Substitutions in a minibinder against a serine/threonine protein phosphatase

The target was a serine/threonine protein phosphatase, or possibly one domain of it: MAGIVKHLGDTHLGHKKVFKPRGFDTQEAHDAAVIDSIFQGLKSRDVLELAGDICFIGAEGFIRLMREGAKRNIDEFKRRPVPDDWRPNFIIRVAQGNHDSFKMLLSLYMDGWISSFGAMYERDTPVGRVLTTHVPYQLDRWAYNIHGHLHENIREEREYLNCSWEQFKRPVTLAELLYTNLGIVL

The starting binder had 70 residues: SREAQIRFTEDILAALRAGEDVPESLPKKISAQLDDPAYYKGLKKLAIAIVREDREEAIRAAEEILAELR

Computed backbone of the complex, before any changes:
Amino acid sequence: MAGIVKHLGDTHLGHKKVFKPRGFDTQEAHDAAVIDSIFQGLKSRDVLELAGDICFIGAEGFIRLMREGAKRNIDEFKRRPVPDDWRPNFIIRVAQGNHDSFKMLLSLYMDGWISSFGAMYERDTPVGRVLTTHVPYQLDRWAYNIHGHLHENIREEREYLNCSWEQFKRPVTLAELLYTNLGIVL
Amino acid sequence: SREAQIRFTEDILAALRAGEDVPESLPKKISAQLDDPAYYKGLKKLAIAIVREDREEAIRAAEEILAELR
Repeated sequence: MAGIVKHLGDTHLGHKKVFKPRGFDTQEAHDAAVIDSIFQGLKSRDVLELAGDICFIGAEGFIRLMREGAKRNIDEFKRRPVPDDWRPNFIIRVAQGNHDSFKMLLSLYMDGWISSFGAMYERDTPVGRVLTTHVPYQLDRWAYNIHGHLHENIREEREYLNCSWEQFKRPVTLAELLYTNLGIVL
Repeated sequence: SREAQIRFTEDILAALRAGEDVPESLPKKISAQLDDPAYYKGLKKLAIAIVREDREEAIRAAEEILAELR
């Protein structure tokens, strides 16, 4: 794979209340900022690995917000409508959160908006095997756990790499998580 | 030691205020302070602000660390 894996948890798109503690004036401003961070952070062939609790307004709401983001962030679409069959040039996959309905995730998968979804993702990295989940998970067989769910809260166990929106307010790499959590420089 | 933590954090704050690059020693300091939860949490907040390229937030984070140490 030629692209970079970037992580983001708890996007909470369409959530009626989270915008206030996140410092936005409206739900619409919050959703736009989250979506803009995705388009600004992901390049062609990159993988956006969402750490769950992604959207509260269904698959159609997720797609609408992404298409609106494409209109704002892709030069081609600033003068032309986004084609009905347009899809982002980066890959999206979802570690299911406790608020992510199976129906929404399946619809996104069947419509080609996400490449997969499931309980967890694993990958081998230079620092060992890394596990991505929504909820922090016990580290029996993995060196690190990238997770969401805790929002601004920090676990004392440094191997738990929180990628909830509140932490970085954008998609983050494993390298950035290791640097800030552990002082590891890759 | 507490005095070493103060001096290190003051060096970071001075670099941030001067618009200079953050010292290469920051990641090593983070790894060395894992058994000091309060200072570690402060350093983590500082490092996140630096990674986010938010210099004003980084300055505030360093100032908060110093206020707690002093």

Every structure and binding outcome here was predicted by computation, and none was measured in an experiment.

1. When the starting design, our first baseline, was changed from Y to F at position 40, it was predicted to bind far less strongly. Y40, in the binder's third helix, had rested against the target's N181 and hydrogen-bonded to its backbone, whereas the mutant could not be placed reliably on the target. F is simply Y without the hydroxyl, so that bond was probably an important anchor.

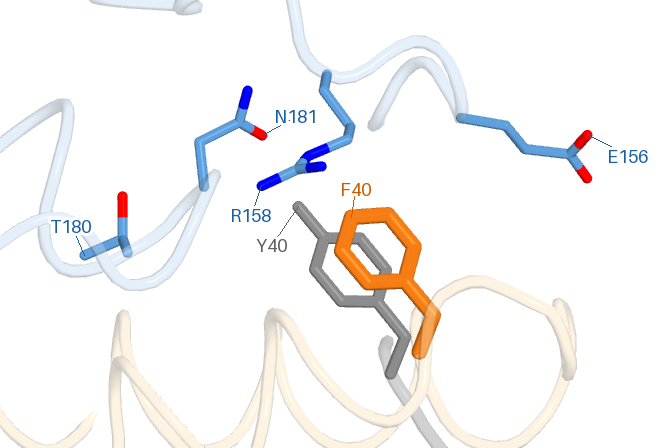
Y to F at binder position 40 near the target's E156, R158, T180 and N181, with the old side chain in gray, the new one in orange and target residues in blue. Only one of the repeated predictions is pictured each time, with dashes for its possible hydrogen bonds; the description keeps to bonds found in a majority of the models.

2. Taken together, I to Y at position 30, K to L at 44 and R to Q at 52 were expected to bind much less tightly than the baseline. I30, in the second helix, had covered the target's L182 and G183. In the third helix, K44 had hydrogen-bonded to the target's N181, and R52 to the backbone of its F168. No dependable pose emerged. L cannot make K's side-chain hydrogen bond, but any of the substitutions could have been responsible.

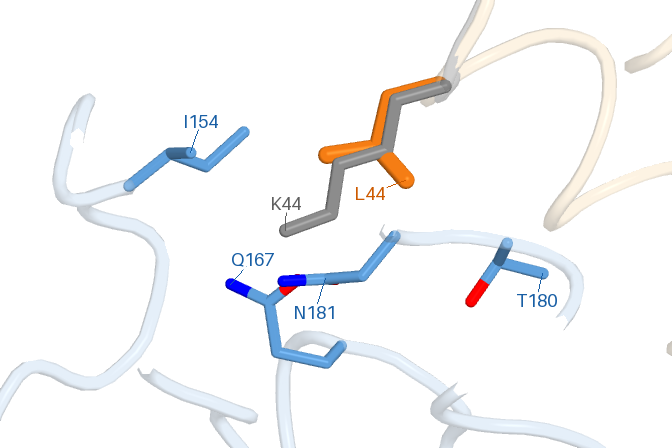
K to L at position 44, overlaid on the baseline pose beside the target's I154, Q167, T180 and N181.

3. Checked in silico, L to M at position 26, P to D at 27 and A to L at 47 looked like a large downgrade. In the second helix, M26 made no consistent contact, and D27 hydrogen-bonded to the target's Y179 but gave up the proline's contacts with G183 and V185. L47, in the third helix, reached the target's Y179 as well as T180. The binder's D35 gained a salt bridge to the target's R158, but Y40 lost its bond to N181, which may have mattered more.

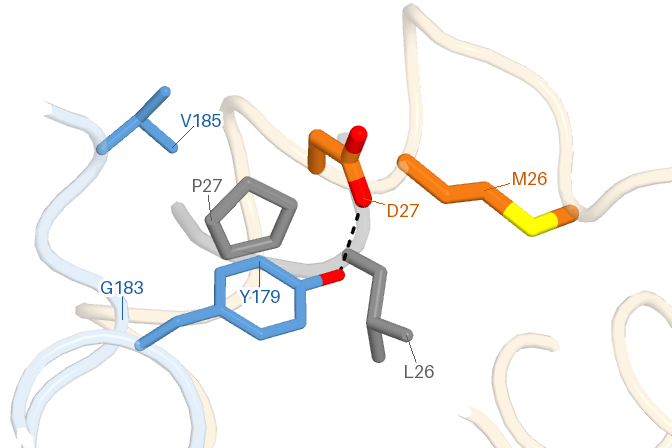
P to D at position 27 and L to M at 26, with the target's Y179, G183 and V185.

4. The mutant with P to M at position 27, Y to K at 40 and K to A at 44 showed far poorer predicted binding. Its placement on the target was uncertain. It had replaced both residues that hydrogen-bonded to the target's N181, one with a flexible chain and the other with a methyl group, a plausible though unisolated cause.

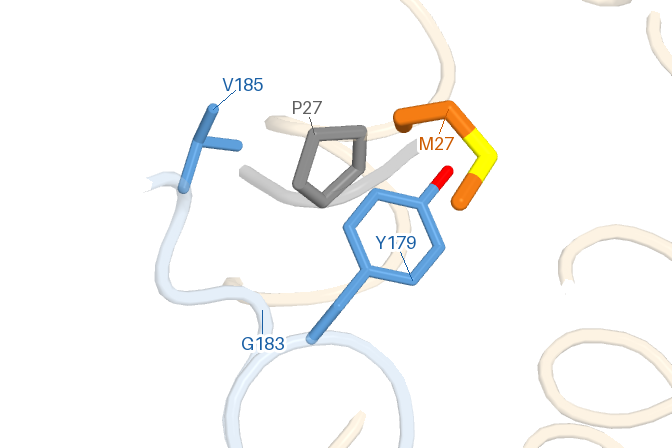
P to M at position 27, overlaid on the baseline pose beside the target's Y179, G183 and V185.

5. With K changed to Q at position 28, the binder was predicted to bind less strongly. This second-helix position had no lasting contact with the target before or after, so the contacts did not explain the loss.

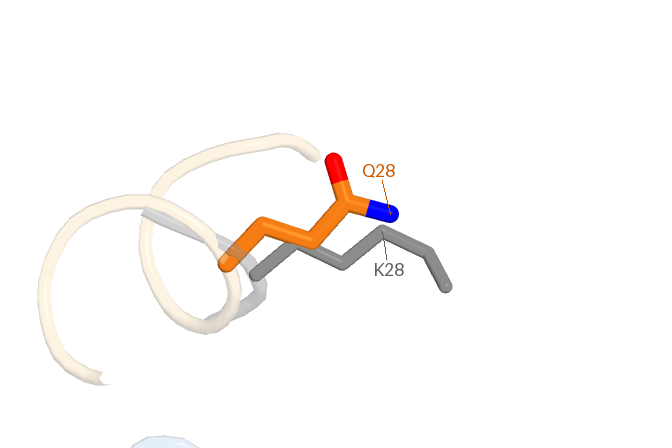
K to Q at position 28, with no target residue near enough to be drawn.

6. As a set, P to Y at position 23, P to G at 27 and K to R at 41 were expected to bind more tightly than the baseline. P23, in the second helix, had not engaged the target. Y23 lay against the target's Y179 and V185 and hydrogen-bonded to Y179 through backbone. G27 only grazed the patch that P27 had covered, and R41, in the third helix, made no stable contact. The binder's S31 also gained a bond to the backbone of the target's G183. The second helix may have settled better on this largely nonpolar surface, though no one substitution could be credited. This mutant became the baseline.

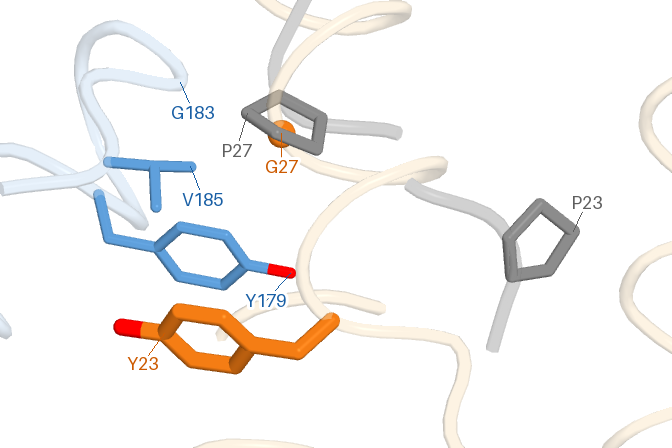
P to G at position 27 and P to Y at 23, with the target's Y179, G183 and V185.

7. In silico, L to M at position 26, A to V at 47 and I to K at 48 looked like a major step down. The prediction settled on no trustworthy arrangement. A47 had sat against the target's Y179 and T180, and its third-helix neighbor I48 against T180. A branched side chain may have crowded the first site, or a charge may have suited the second poorly.

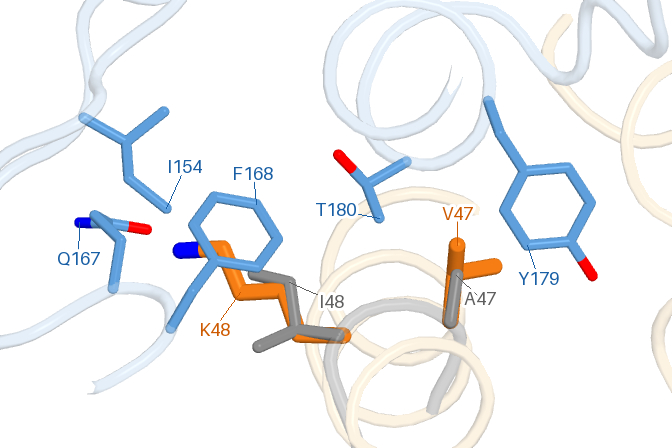
I to K at position 48 and A to V at 47, overlaid on the baseline pose beside the target's I154, Q167, F168, Y179 and T180.

8. The mutant with Y to W at position 40 showed better predicted binding. Like Y40, W40 touched the target's R158 and N181 and hydrogen-bonded to the N181 backbone, presumably through its ring NH. It also reached the target's I154, while the binder's P37 came against E156. Keeping a donor while adding ring surface seemed to help in this background, and W40 joined the baseline.

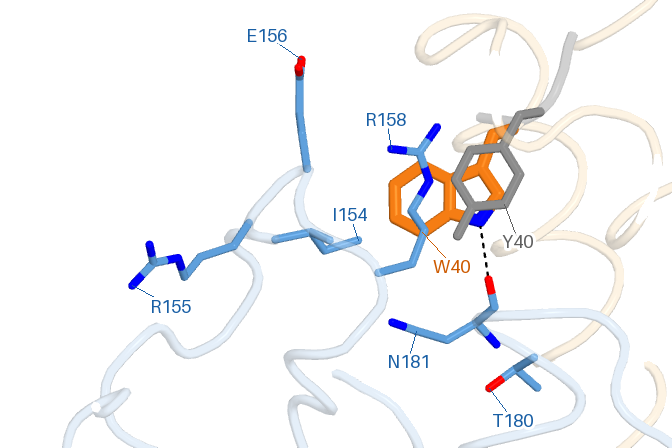
Y to W at position 40, among the target's I154, R155, E156, R158, T180 and N181.

9. When we changed G to S at position 27, I to N at 30 and W to Y at 40, predicted binding became far weaker. The binder shifted on the target. S27 met the target's Y179, but polar N30 lost the isoleucine's hold on L182 and G183, and Y40 hydrogen-bonded to the target's R158 instead of N181. Since Y had served at position 40 before, the second-helix substitutions were the likelier cause.

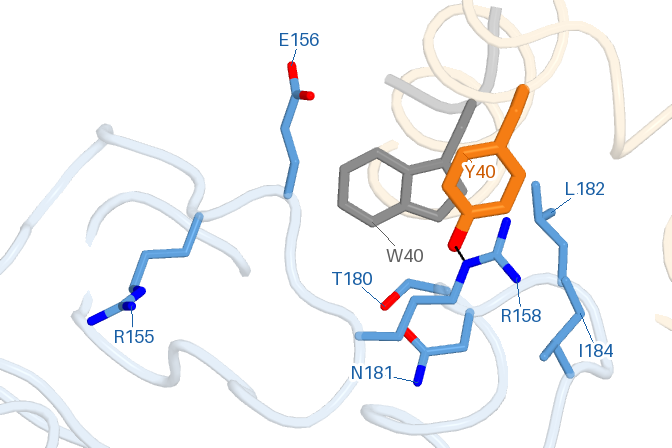
W to Y at position 40, with target residues including R158, N181, L182 and I184.

10. Together, I to F at position 30, L to M at 34 and A to N at 47 were expected to bind much less tightly than the baseline. F30 traded the target's L182 for Y179, while M34, in the loop after the second helix, kept the leucine's contacts. N47 added hydrogen bonds to the backbone of the target's Y179 and T180, yet W40 no longer rested against N181. Larger residues at 30 and 47 may have disturbed the fit by more than the new bonds repaid.

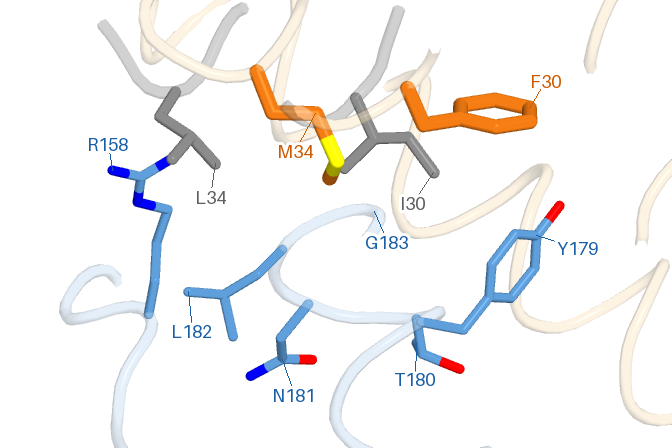
I to F at position 30 and L to M at 34, with target residues including R158, Y179, L182 and G183.

11. Checked computationally, S to A at position 31, L to G at 34 and K to R at 44 looked like an upgrade. A31, in the second helix, exchanged serine's hydrogen bonds to the backbone of the target's L182 and G183 for simple contact with G183. G34 left the target's L182 and only brushed R158. R44 kept lysine's contact with the target's I154 and bond to N181, and added a bond to Q167. Arginine's ability to bridge several acceptors offered a reasonable explanation, although it was not tested alone. All three substitutions entered the baseline.

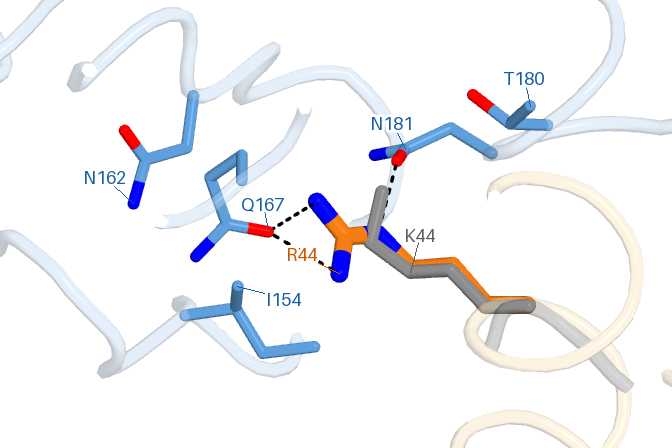
K to R at position 44, with the target's I154, N162, Q167, T180 and N181.

12. The mutant with V to L at position 22, L to R at 26 and R to E at 41 showed much poorer predicted binding. No reliable complex was found. V22 and L26, in the second helix, had only skimmed the target's Y179, and R41 by now leaned on its I154. A negative charge near the target's E156 might have been unfavorable, as might a charged replacement for L26.

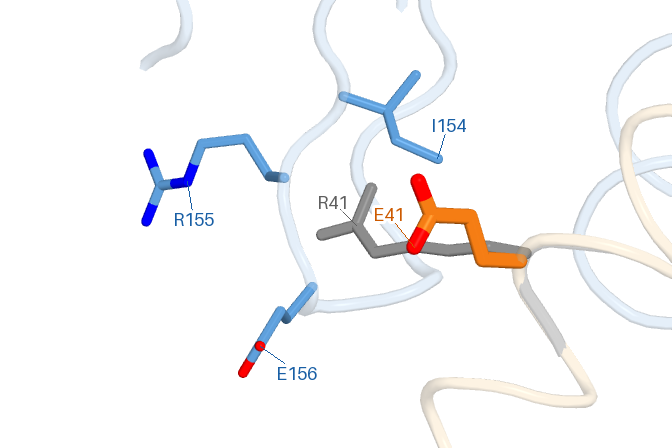
R to E at position 41, overlaid on the baseline pose beside the target's I154, R155 and E156.

13. With R changed to N at position 41, R to E at 44 and A to I at 47, the binder was predicted to bind far less strongly. Its position on the target was again unresolved. Both arginines had lain along the target's I154, and E44 could not be expected to donate hydrogen bonds to Q167 and N181 as R44 had. Extra bulk at 47 may have contributed too.

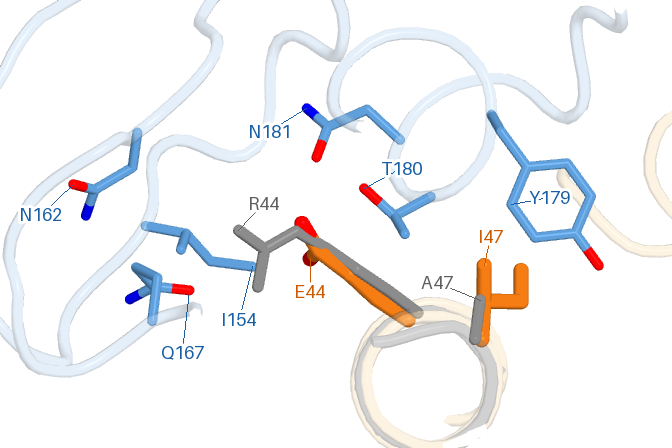
R to E at position 44 and A to I at 47, overlaid on the baseline pose beside target residues including I154, Q167, Y179, T180 and N181.

14. In combination, I to K at position 30, Q to D at 33 and R to K at 41 were expected to bind less tightly than the baseline. K30 turned from the target's L182 and G183 toward T180 and N181, bonding to the T180 backbone, and the binder's A31 lost touch with G183. In the loop, D33 lost Q33's backbone hydrogen bond to the target's R158 and formed no salt bridge, despite its opposite charge. K41 still met the target's I154, so the other substitutions seemed the likelier cause.

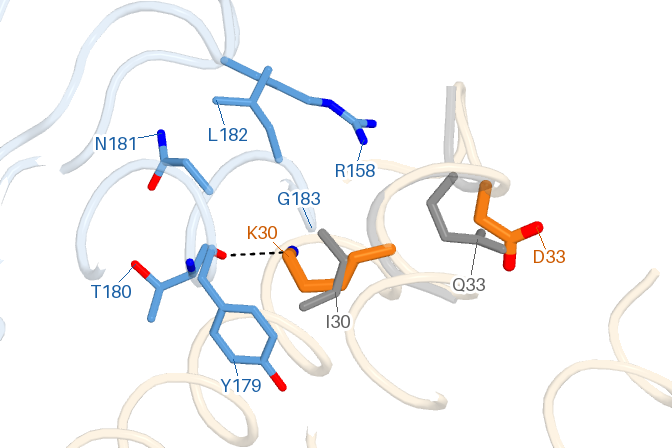
I to K at position 30 and Q to D at 33, with target residues including R158, T180, N181, L182 and G183.

15. In silico, Y to K at position 23, G to A at 27 and W to Y at 40 looked like a wash, and the baseline stayed. K23 kept the contact and backbone bond with the target's Y179 but lost V185, while A27 sat more fully against Y179 and G183. Y40 gave up the target's I154 but retained the bond to N181. With the main hydrogen bonds preserved, the other changes may have been minor or offsetting.

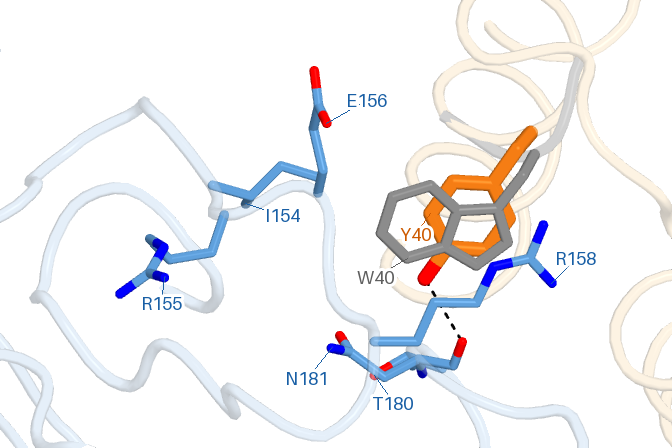
W to Y at position 40, with target residues including I154, R158 and N181.

16. The mutant with R to F at position 44 showed far poorer predicted binding. F44 lay against the target's I154, T180 and N181, but the hydrogen bonds to Q167 and N181 were gone. This lone substitution suggested that nonpolar contact could not replace a positively charged donor facing those two amides.

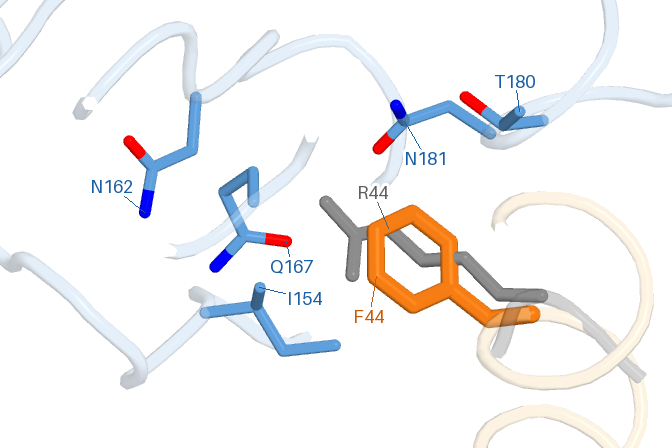
R to F at position 44, with the target's I154, N162, Q167, T180 and N181.

17. When we changed I to M at position 30, A to D at 47 and I to F at 48, predicted binding dropped sharply. The mutant had no credible pose. D47 would have put a charge where a methyl group met the target's Y179 and T180, and F48 a ring where isoleucine fitted against F168 and T180. Their effects could not be separated from that of M30.

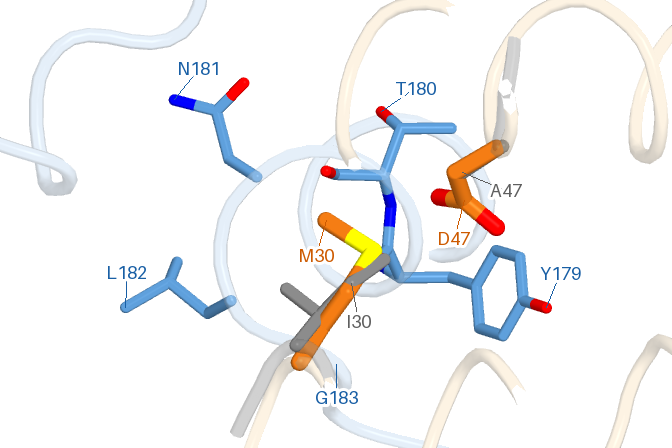
I to M at position 30 and A to D at 47, overlaid on the baseline pose beside the target's Y179, T180, N181, L182 and G183.

18. Taken alone, W to Y at position 40 was expected to bind about as tightly as the baseline, which was retained. Y40 lost the target's I154 but kept R158 and the bond to the N181 backbone. Tryptophan's earlier advantage thus appeared to depend on background, and the more consistent requirement seemed to be a ring carrying a donor.

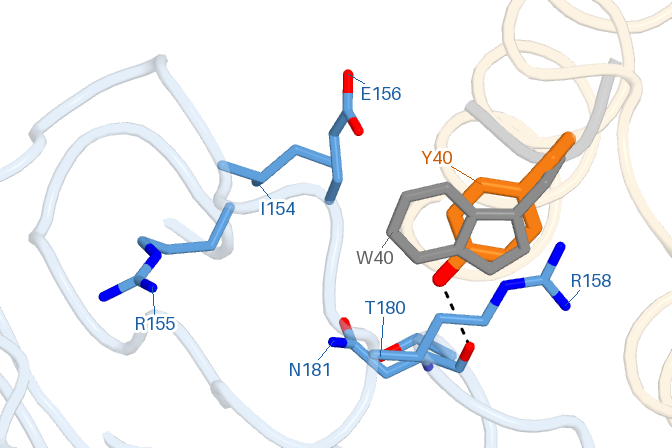
W to Y at position 40, among the target's I154, R155, E156, R158, T180 and N181.

The best design overall was mutant 11, which carried Y23, G27, A31, G34, W40, R41 and R44. Its modelled interface was confident, and it was predicted to bind far better than the start: SREAQIRFTEDILAALRAGEDVYESLGKKIAAQGDDPAYWRGLRKLAIAIVREDREEAIRAAEEILAELR

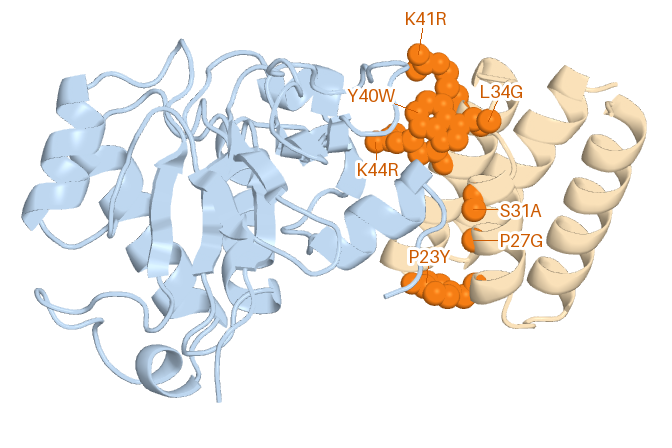
The whole final complex, with the target in pale blue, the binder in pale orange and side chains that differ from the start as orange spheres.

The predictions favored, above all, a binder that held the target's N181 from two positions. Position 40 called for an aromatic donor, W or Y, directed at the N181 backbone. Position 44 called for a long, positively charged donor, with R also reaching the target's Q167. F at either position was heavily penalized.

Around those anchors, the predictions favored I30 against the target's L182 and G183, a small A47 against Y179 and T180, and I48 against F168 and T180. Every mutant that made these positions bulkier, polar or charged fared worse, though always with other substitutions present. The binder's V51 and R52 completed the contact around the target's F168, Q33 held R158, and R41 lay on I154. Positions 23 and 27, facing the target's Y179, tolerated some variation. Finally, the predictions argued against giving up the N181 bonds or the nonpolar fit for new polar contacts elsewhere, and for keeping K28, although it made no steady contact with the target.